# Swaps in a minibinder against NAD(P)H-hydrate epimerase

The target is NAD(P)H-hydrate epimerase from Planctomycetota, or possibly one domain of it.

Target sequence: MKLTREQVRDVDRIAIEEYGLPGIVLMENAGRNTAHLLLEQEPLQTVTICCGKGNNGGDGYVIARHLLNHGYSVKVLLFADPSELMGDAAINFGVLKKMNADITTFPTADEVTDEKLKPLLSGSDWIVDALLGTGTRGELREPFPIIINAINKCDAKVLAVDLPSGLDCNTGEVLGTAVQANITATFVAEKAGFEAESARDVLGEVRVVDIGAPLEIVDRVTQENR

Starting binder sequence: HRHLTPAERRAEEKARAYAEARVQIRAIIRRYVESGDRSAAARRELHRQLAEVISEVEAQGRGHFDDQEDALEILFTPEQLEELFR

Structure prediction before any mutation:
């Protein structure tokens, strides 16, 4: 079973709006279970987590917190002004701030250069791609191509949160450039676009991560949208 | 008719929350545009005020948005956004 962007959004919407399961609980499960995937990987000493401003970045903050609690060295790179964060992502970012986590922000696109990125990404055992989620379609905006290409130039192993940034989750089309992942930790189910040849080139090992949404919602969404 | 199903009631509550959010967001954007201040501090204040309104909609369980841009595109048409920032 593979889900489209619309179906995944419907799973979240129904869980939150109809069942009353708060979105922050779904985010906690997503990030916690993804962090546990990373904890299975050896060697794991240093992790750099690249976060966008949306909920995919929010998952990144949860991953960071769990890795830090297990005693790992974590750097968080936020590619937005913190004032742009809202909702569950803002809450989880705030927790990292209170923990005095190692956070570097790039408030504007013009601050993102290869010269600044290379030293921050170099020397990591793993890079976590929490830049863009299932909402991405059409042409990538600055500074995402620069960030993605910088990640792809590194020797570090890469885990993509939900899907590799730069991939269209519906079609599997690479939108100019996409993160080349060693592992893709995808939530709820594989995405419709994962069947495409172009997607297979960047997905690496696909692991479906449970976020705790009631399975009856997933079943309902697949039947209503077929 | 005043006998709504639970689904219809949720839809009415959502529409009302969105209408109120649109009013608040229009006011926030108009103040930013009319101030003429385009400093980094003014942009951060704009973002913070928008985040507050949008996060309140989500906290009530009446919306689920990926980020501020997603929320604005759901709440407004492209023409409306263009007009607001003019």
């Amino acid at each position: 079973m593979k889900l489209t962007r619309e179906q995944v959004r419907d799973v979240d919407r129904i869980a939150i709006e109809e069942y009353g399961l708060p979105g922050i609980v779904l985010m906690e499960n997503a990030g916690r279970n993804t962090a546990h995937l990373l904890l299975e990987q050896e060697p794991l000493q240093t992790v750099t987590i690249c976060c966008g401003k949306g909920n995919n970045g929010g998952d990144g903050y949860v991953i960071a917190r769990h890795l830090l609690n297990h005693g790992y060295s974590v750097k968080v790179l936020l590619f937005a002004d913190p004032s742009e964060l809202m909702g569950d992502a803002a809450i989880n970012f705030g927790v990292l701030k209170k923990m005095n986590a190692d956070i570097t922000t790039f408030p504007t696109a013009d601050e993102v250069t290869d010269e600044k990125l290379k030293p921050l990404l170099s020397g990591s055992d793993w890079i976590v791609d929490a830049l863009l989620g299932t909402g991405t379609r059409g042409e990538l905006r600055e500074p995402f191509p620069i960030i993605i290409n910088a990640i792809n130039k590194c020797d570090a192993k890469v885990l993509a949160v939900d899907l590799p940034s730069g991939l269209d989750c519906n079609t599997g089309e690479v939108l100019g450039t996409a993160v080349q992942a060693n592992i893709t930790a995808t939530f709820v189910a594989e995405k419709a676009g994962f069947e495409a040849e172009s997607a297979r080139d960047v997905l690496g090992e696909v692991r479906v991560v449970d976020i705790g949404a009631p399975l009856e919602i997933v079943d309902r969404v697949t039947q209503e949208n077929r | 008719h005043r006998h709504l199903t639970p689904a219809e009631r949720r839809a009415e509550e959502k529409a009302r929350a969105y209408a109120e959010a649109r009013v608040q967001i229009r006011a926030i954007i108009r103040r930013y545009v009319e101030s003429g201040d385009r400093s980094a501090a003014a942009r951060r204040e704009l973002h913070r005020q928008l985040a507050e309104v949008i996060s309140e909609v989500e906290a009530q369980g009446r919306g689920h948005f990926d980020d501020q841009e997603d929320a604005l595109e759901i709440l407004f048409t492209p023409e409306q956004l263009e007009e607001l920032f003019r």

All structures and binding effects here are model predictions, and experiments might show something different.

## Trial 1: E to K at position 73

Swapping E to K at binder position 73 is predicted to be harmful. E73, in helix 3, has no steady target contact, yet the variant cannot be confidently placed on the target. The nearby binder residues E69 and D70 pair with the target's K53, R141 and R9, so a lysine may be unwelcome near this positive patch.

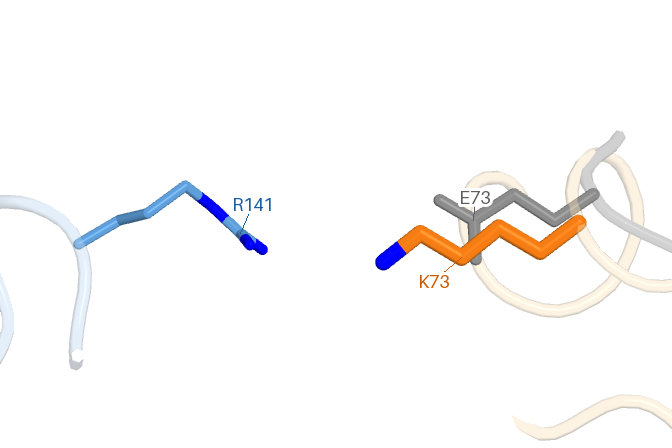
E to K at position 73 with target R141, showing the old side chain in gray, the new in orange and the target in blue. Dashes in these pictures mark polar contacts in a single prediction; the text follows the consensus of the predictions, so the two can differ.

## Trial 2: D to T at position 66

D to T at position 66 is predicted to be strongly deleterious. In the parent sequence, this loop residue hydrogen-bonds to the backbone of target N55 through both its backbone and its side chain. With threonine, no reliable binding arrangement emerges. Threonine branches close to the backbone and may disturb the loop shape these bonds require.

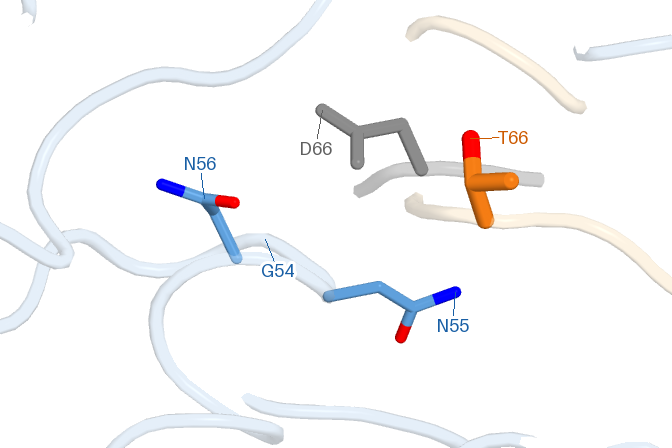
D to T at position 66, with target G54, N55 and N56.

## Trial 3: S to I at position 55

The swap of S to I at position 55 is predicted to be very harmful. Binder S55, in helix 2, hydrogen-bonds to the backbone of target G87, whereas the variant finds no convincing fit. Isoleucine lacks the hydroxyl and is probably too bulky for so close an approach.

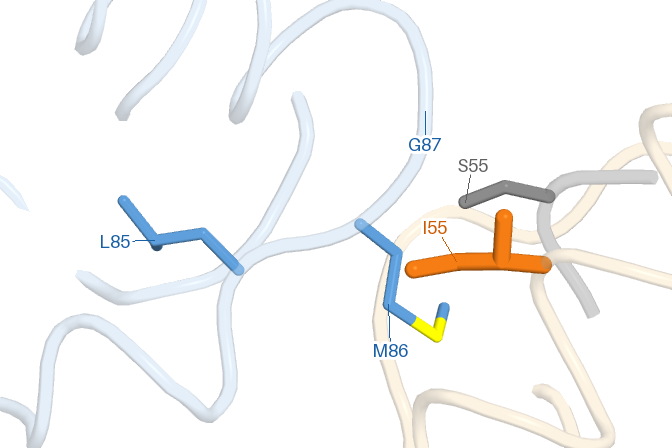
S to I at position 55, with target L85, M86 and G87.

## Trial 4: R to A at position 16, A to E at 19, I to F at 54

Together, R to A at position 16, A to E at position 19 and I to F at position 54 are predicted to be strongly beneficial, and all three enter the parent sequence. Positions 16 and 19, in helix 1, make no steady target contact before or after. In helix 2, F54 rests against target M86, as isoleucine did. Binder F65 now also meets that methionine, while binder E69 loses its salt bridge to target K53.

Aromatic rings pack well around methionine's flexible, sulfur-containing side chain, so a snugger enclosure is a plausible explanation, although no swap is tested alone.

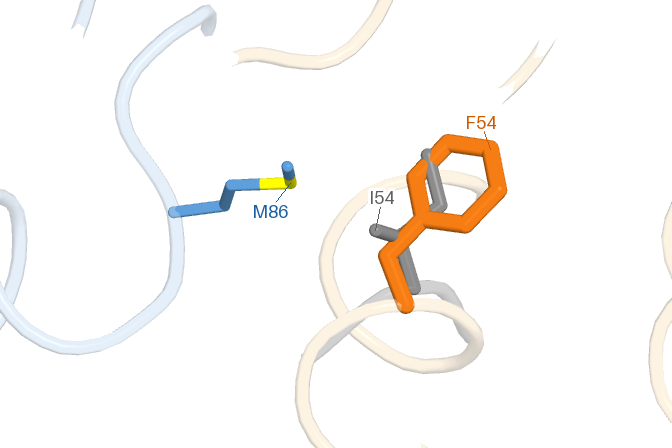
I to F at position 54, with target M86.

## Trial 5: R to W at position 10, R to K at 44, Q to T at 68

Combining R to W at position 10, R to K at position 44 and Q to T at position 68 is predicted to be very harmful. In the parent sequence, R10 grazes target E17, R44 lies against target D81 and S83 with a salt bridge to D81, and Q68 contacts target M86. The variant has no dependable placement. The shorter lysine and threonine may miss their partners, or tryptophan may be too large.

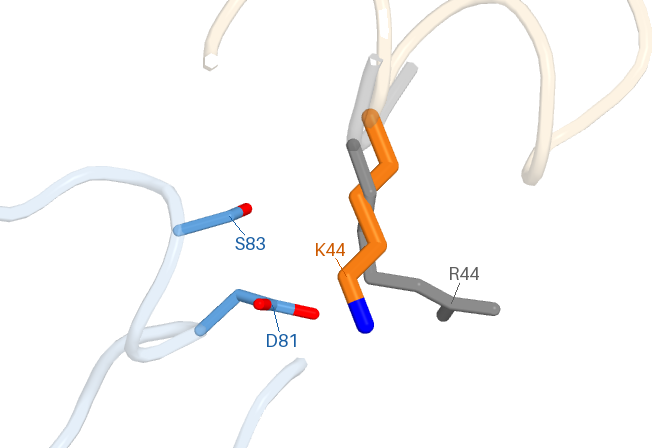
R to K at position 44, with target D81 and S83.

## Trial 6: D to N at position 66

D to N at position 66 is predicted to be neutral, and the parent sequence keeps D66. Asparagine preserves the backbone-to-backbone hydrogen bond with target N55 and adds a side-chain bond to that backbone, which D66 lacks at this stage. Set beside the threonine result, this suggests that shape matters more here than charge.

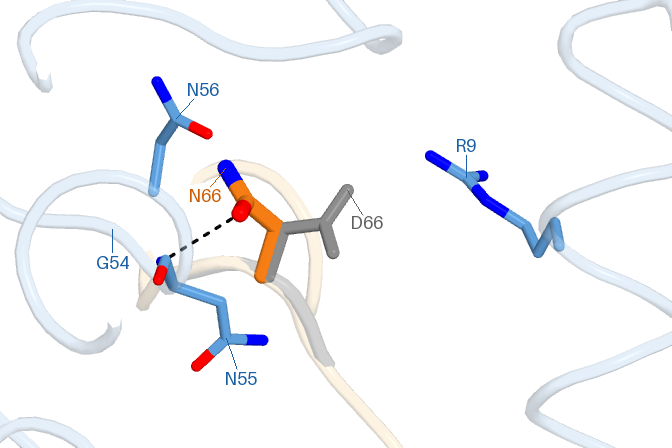
D to N at position 66, with target R9, G54, N55 and N56.

## Trial 7: E to L at position 58, G to V at 63, D to W at 67

E to L at position 58, G to V at position 63 and D to W at position 67 are jointly predicted to be strongly deleterious. Binder E58 and G63 only brush target G87 and E17, respectively, while binder D67 leans on target K53. After the swaps, the complex is uncertain. Losing a flexible loop glycine could contribute, as could replacing an acid beside lysine with a large ring.

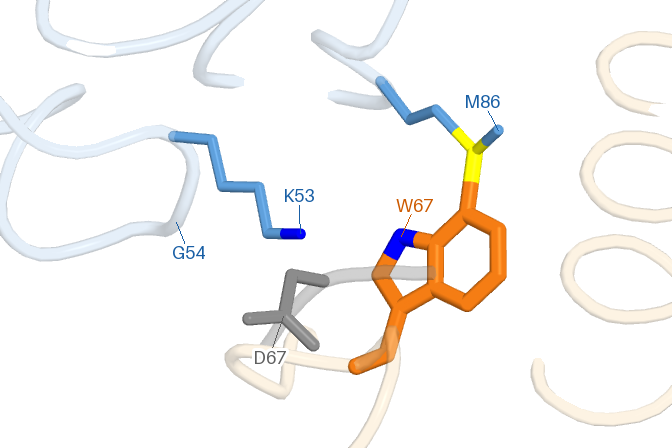
D to W at position 67, with target K53, G54 and M86.

## Trial 8: R to N at position 10, G to R at 61, D to T at 66

The set of R to N at position 10, G to R at position 61 and D to T at position 66 is predicted to be very harmful. Binder R10 and G61 lightly touch target E17, and binder D66 bonds to target N55, but the variant's contacts cannot be trusted. Threonine at 66 is damaging by itself in trial 2 and may be enough to explain this result.

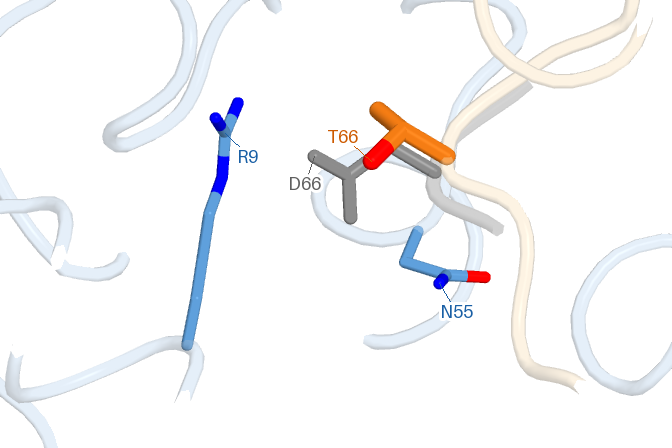
D to T at position 66, with target R9 and N55.

## Trial 9: D to E at position 70

Swapping D to E at position 70 is predicted to be deleterious. Either acid forms a salt bridge from helix 3 to target R9, and binder E69 even regains its bridge to target K53. The contacts do not explain the loss, a reminder that more salt bridges need not mean a better design.

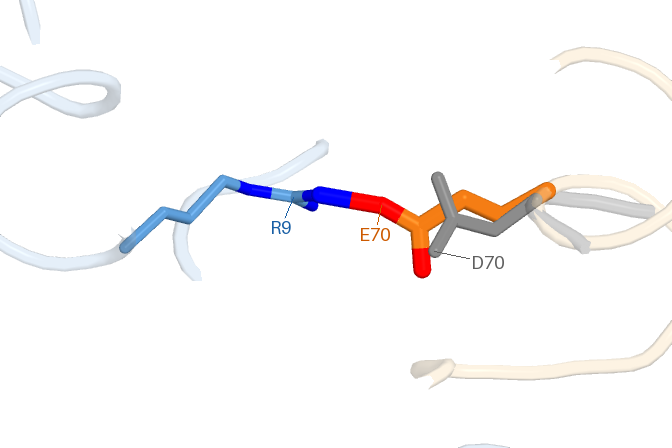
D to E at position 70, with target R9.

## Trial 10: F to R at position 54, G to L at 63

F to R at position 54 with G to L at position 63 is predicted to be strongly deleterious. The parent sequence sets F54 against target M86 and G63 just within reach of target E17; the variant settles into no clear position. Arginine may bring charge into a nonpolar contact, and leucine may restrict the loop.

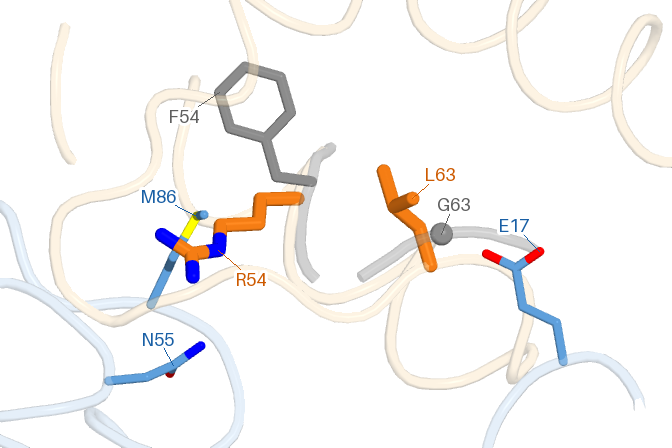
F to R at position 54 and G to L at position 63, overlaid on the parent's pose, with target E17, N55 and M86.

## Trial 11: H to N at position 47, R to F at 62

Pairing H to N at position 47 with R to F at position 62 is predicted to be harmful. Position 47, in helix 2, still contacts target S83 and E84, and loop position 62 still skims target E17. Binder G63 gains a backbone hydrogen bond to target E17, and binder H64 now reaches target D12. These contacts leave the decline unexplained.

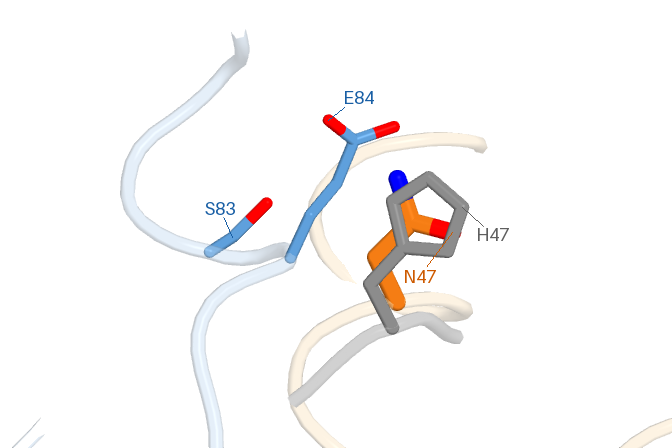
H to N at position 47, with target S83 and E84.

## Trial 12: F to H at position 54, D to L at 66

F to H at position 54 plus D to L at position 66 is predicted to be very harmful. The parent residues engage target M86 and N55, respectively, and without them no credible complex forms. Histidine is smaller and more polar than phenylalanine, and leucine lacks the polar tip shared by aspartate and asparagine. Either swap could be responsible.

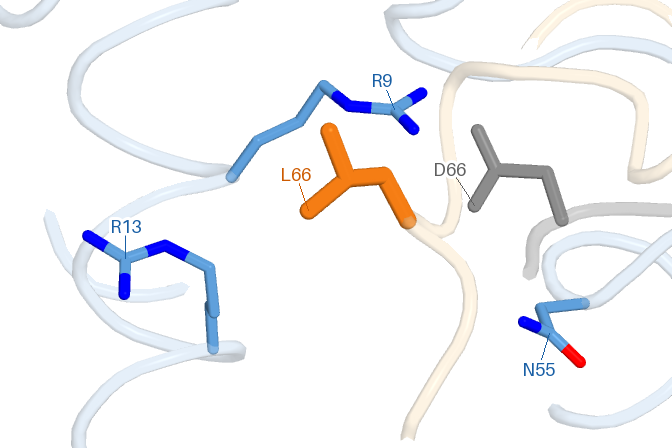
D to L at position 66, overlaid on the parent's pose, with target R9, R13 and N55.

## Trial 13: H to Y at position 64

H to Y at position 64 is predicted to be beneficial and joins the parent sequence. Histidine in this loop position rests on target I16. Tyrosine keeps that contact, extends to target G23, N55 and D88, and hydrogen-bonds to D88. The salt bridge from binder E69 to target K53 also returns. The longer side chain likely fills more space while delivering a hydroxyl to an acidic partner.

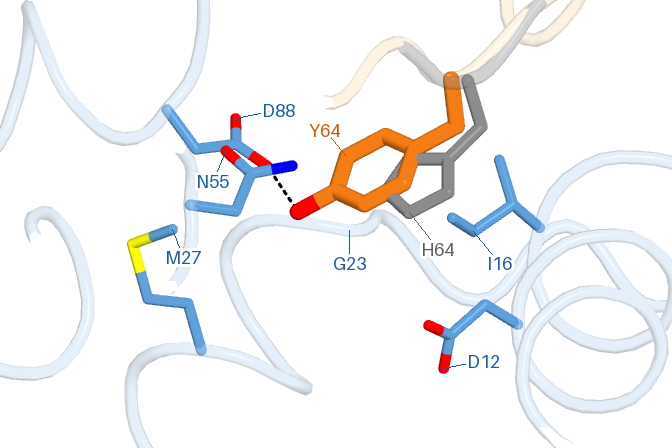
H to Y at position 64, with target D12, I16, G23, M27, N55 and D88.

## Trial 14: I to A at position 25, E to Q at 58

I to A at position 25 and E to Q at position 58 are together predicted to be helpful, and both are carried forward. Position 25, in helix 1, has no steady target contact in either form, and position 58, in helix 2, still only brushes target M86, G87 and D88. Binder Q68 gains a hydrogen bond to the backbone of target S83. Removing a negative charge near target D88 may ease repulsion, but the two swaps cannot be separated.

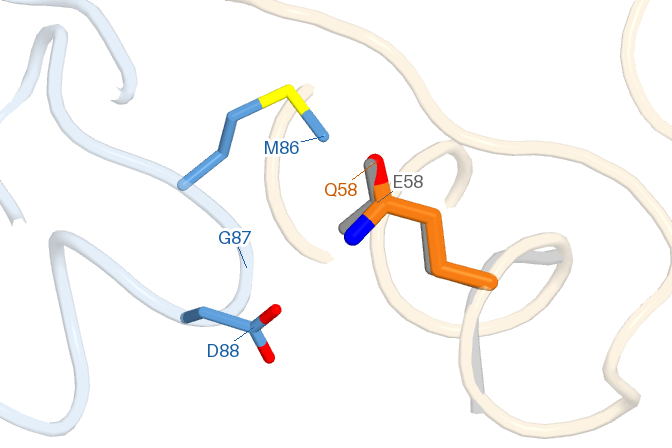
E to Q at position 58, with target M86, G87 and D88.

## Trial 15: A to F at position 51, Y to I at 64

Swapping A to F at position 51 and Y to I at position 64 is predicted to be strongly deleterious. Binder A51 sits against target M86, and binder Y64 spans target I16, G23, N55 and D88. The variant cannot be placed with confidence. Phenylalanine may crowd the methionine, while isoleucine has neither tyrosine's reach nor its hydroxyl.

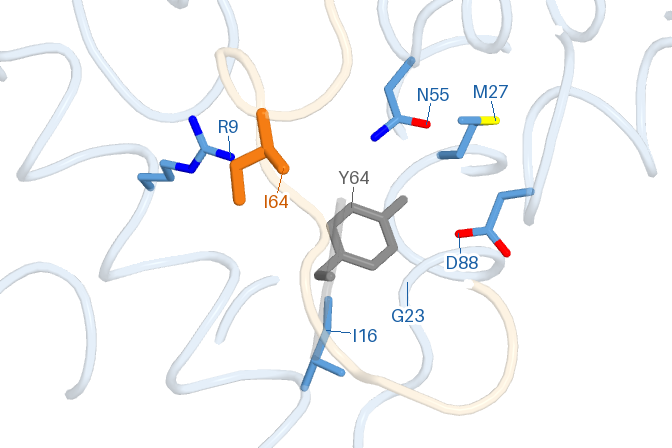
Y to I at position 64, overlaid on the parent's pose, with target R9, I16, G23, M27, N55 and D88.

## The final design

The best design carries the swaps from trials 4, 13 and 14. It is predicted to be far better than the start, with a confidently modelled interface.

Final binder sequence: HRHLTPAERRAEEKAAAYEEARVQARAIIRRYVESGDRSAAARRELHRQLAEVFSEVQAQGRGYFDDQEDALEILFTPEQLEELFR

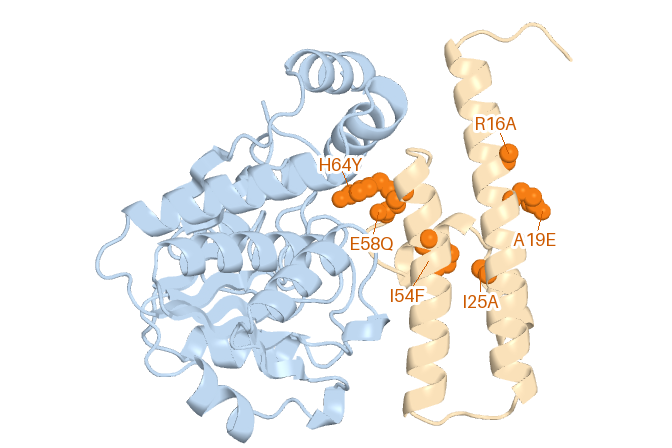
The final complex, with the target in pale blue, the binder in pale orange and side chains that differ from the start as orange spheres.

## What this target wants from a binder

The predictions favor enclosing target M86 with a small A51, aromatic F54 and F65, and Q68. In the binder's loop, they favor Y64, which hydrogen-bonds to target D88, and D or N at position 66 against target N55. A small, polar S55 suits the backbone of target G87, and binder H47 covers target S83 and E84.

Complementary charges complete the modelled interface. Binder R10, K14 and R44 meet target E18, E17 and D81, while binder D67, E69 and D70 face the target's K53, R141 and R9.

As single swaps, the predictions disfavor I at binder position 55, T at 66, E at 70 and K at 73. They also caution against bulk at 51, 63 or 67, polar residues at 54 and isoleucine at 64, although that evidence comes only from combined swaps.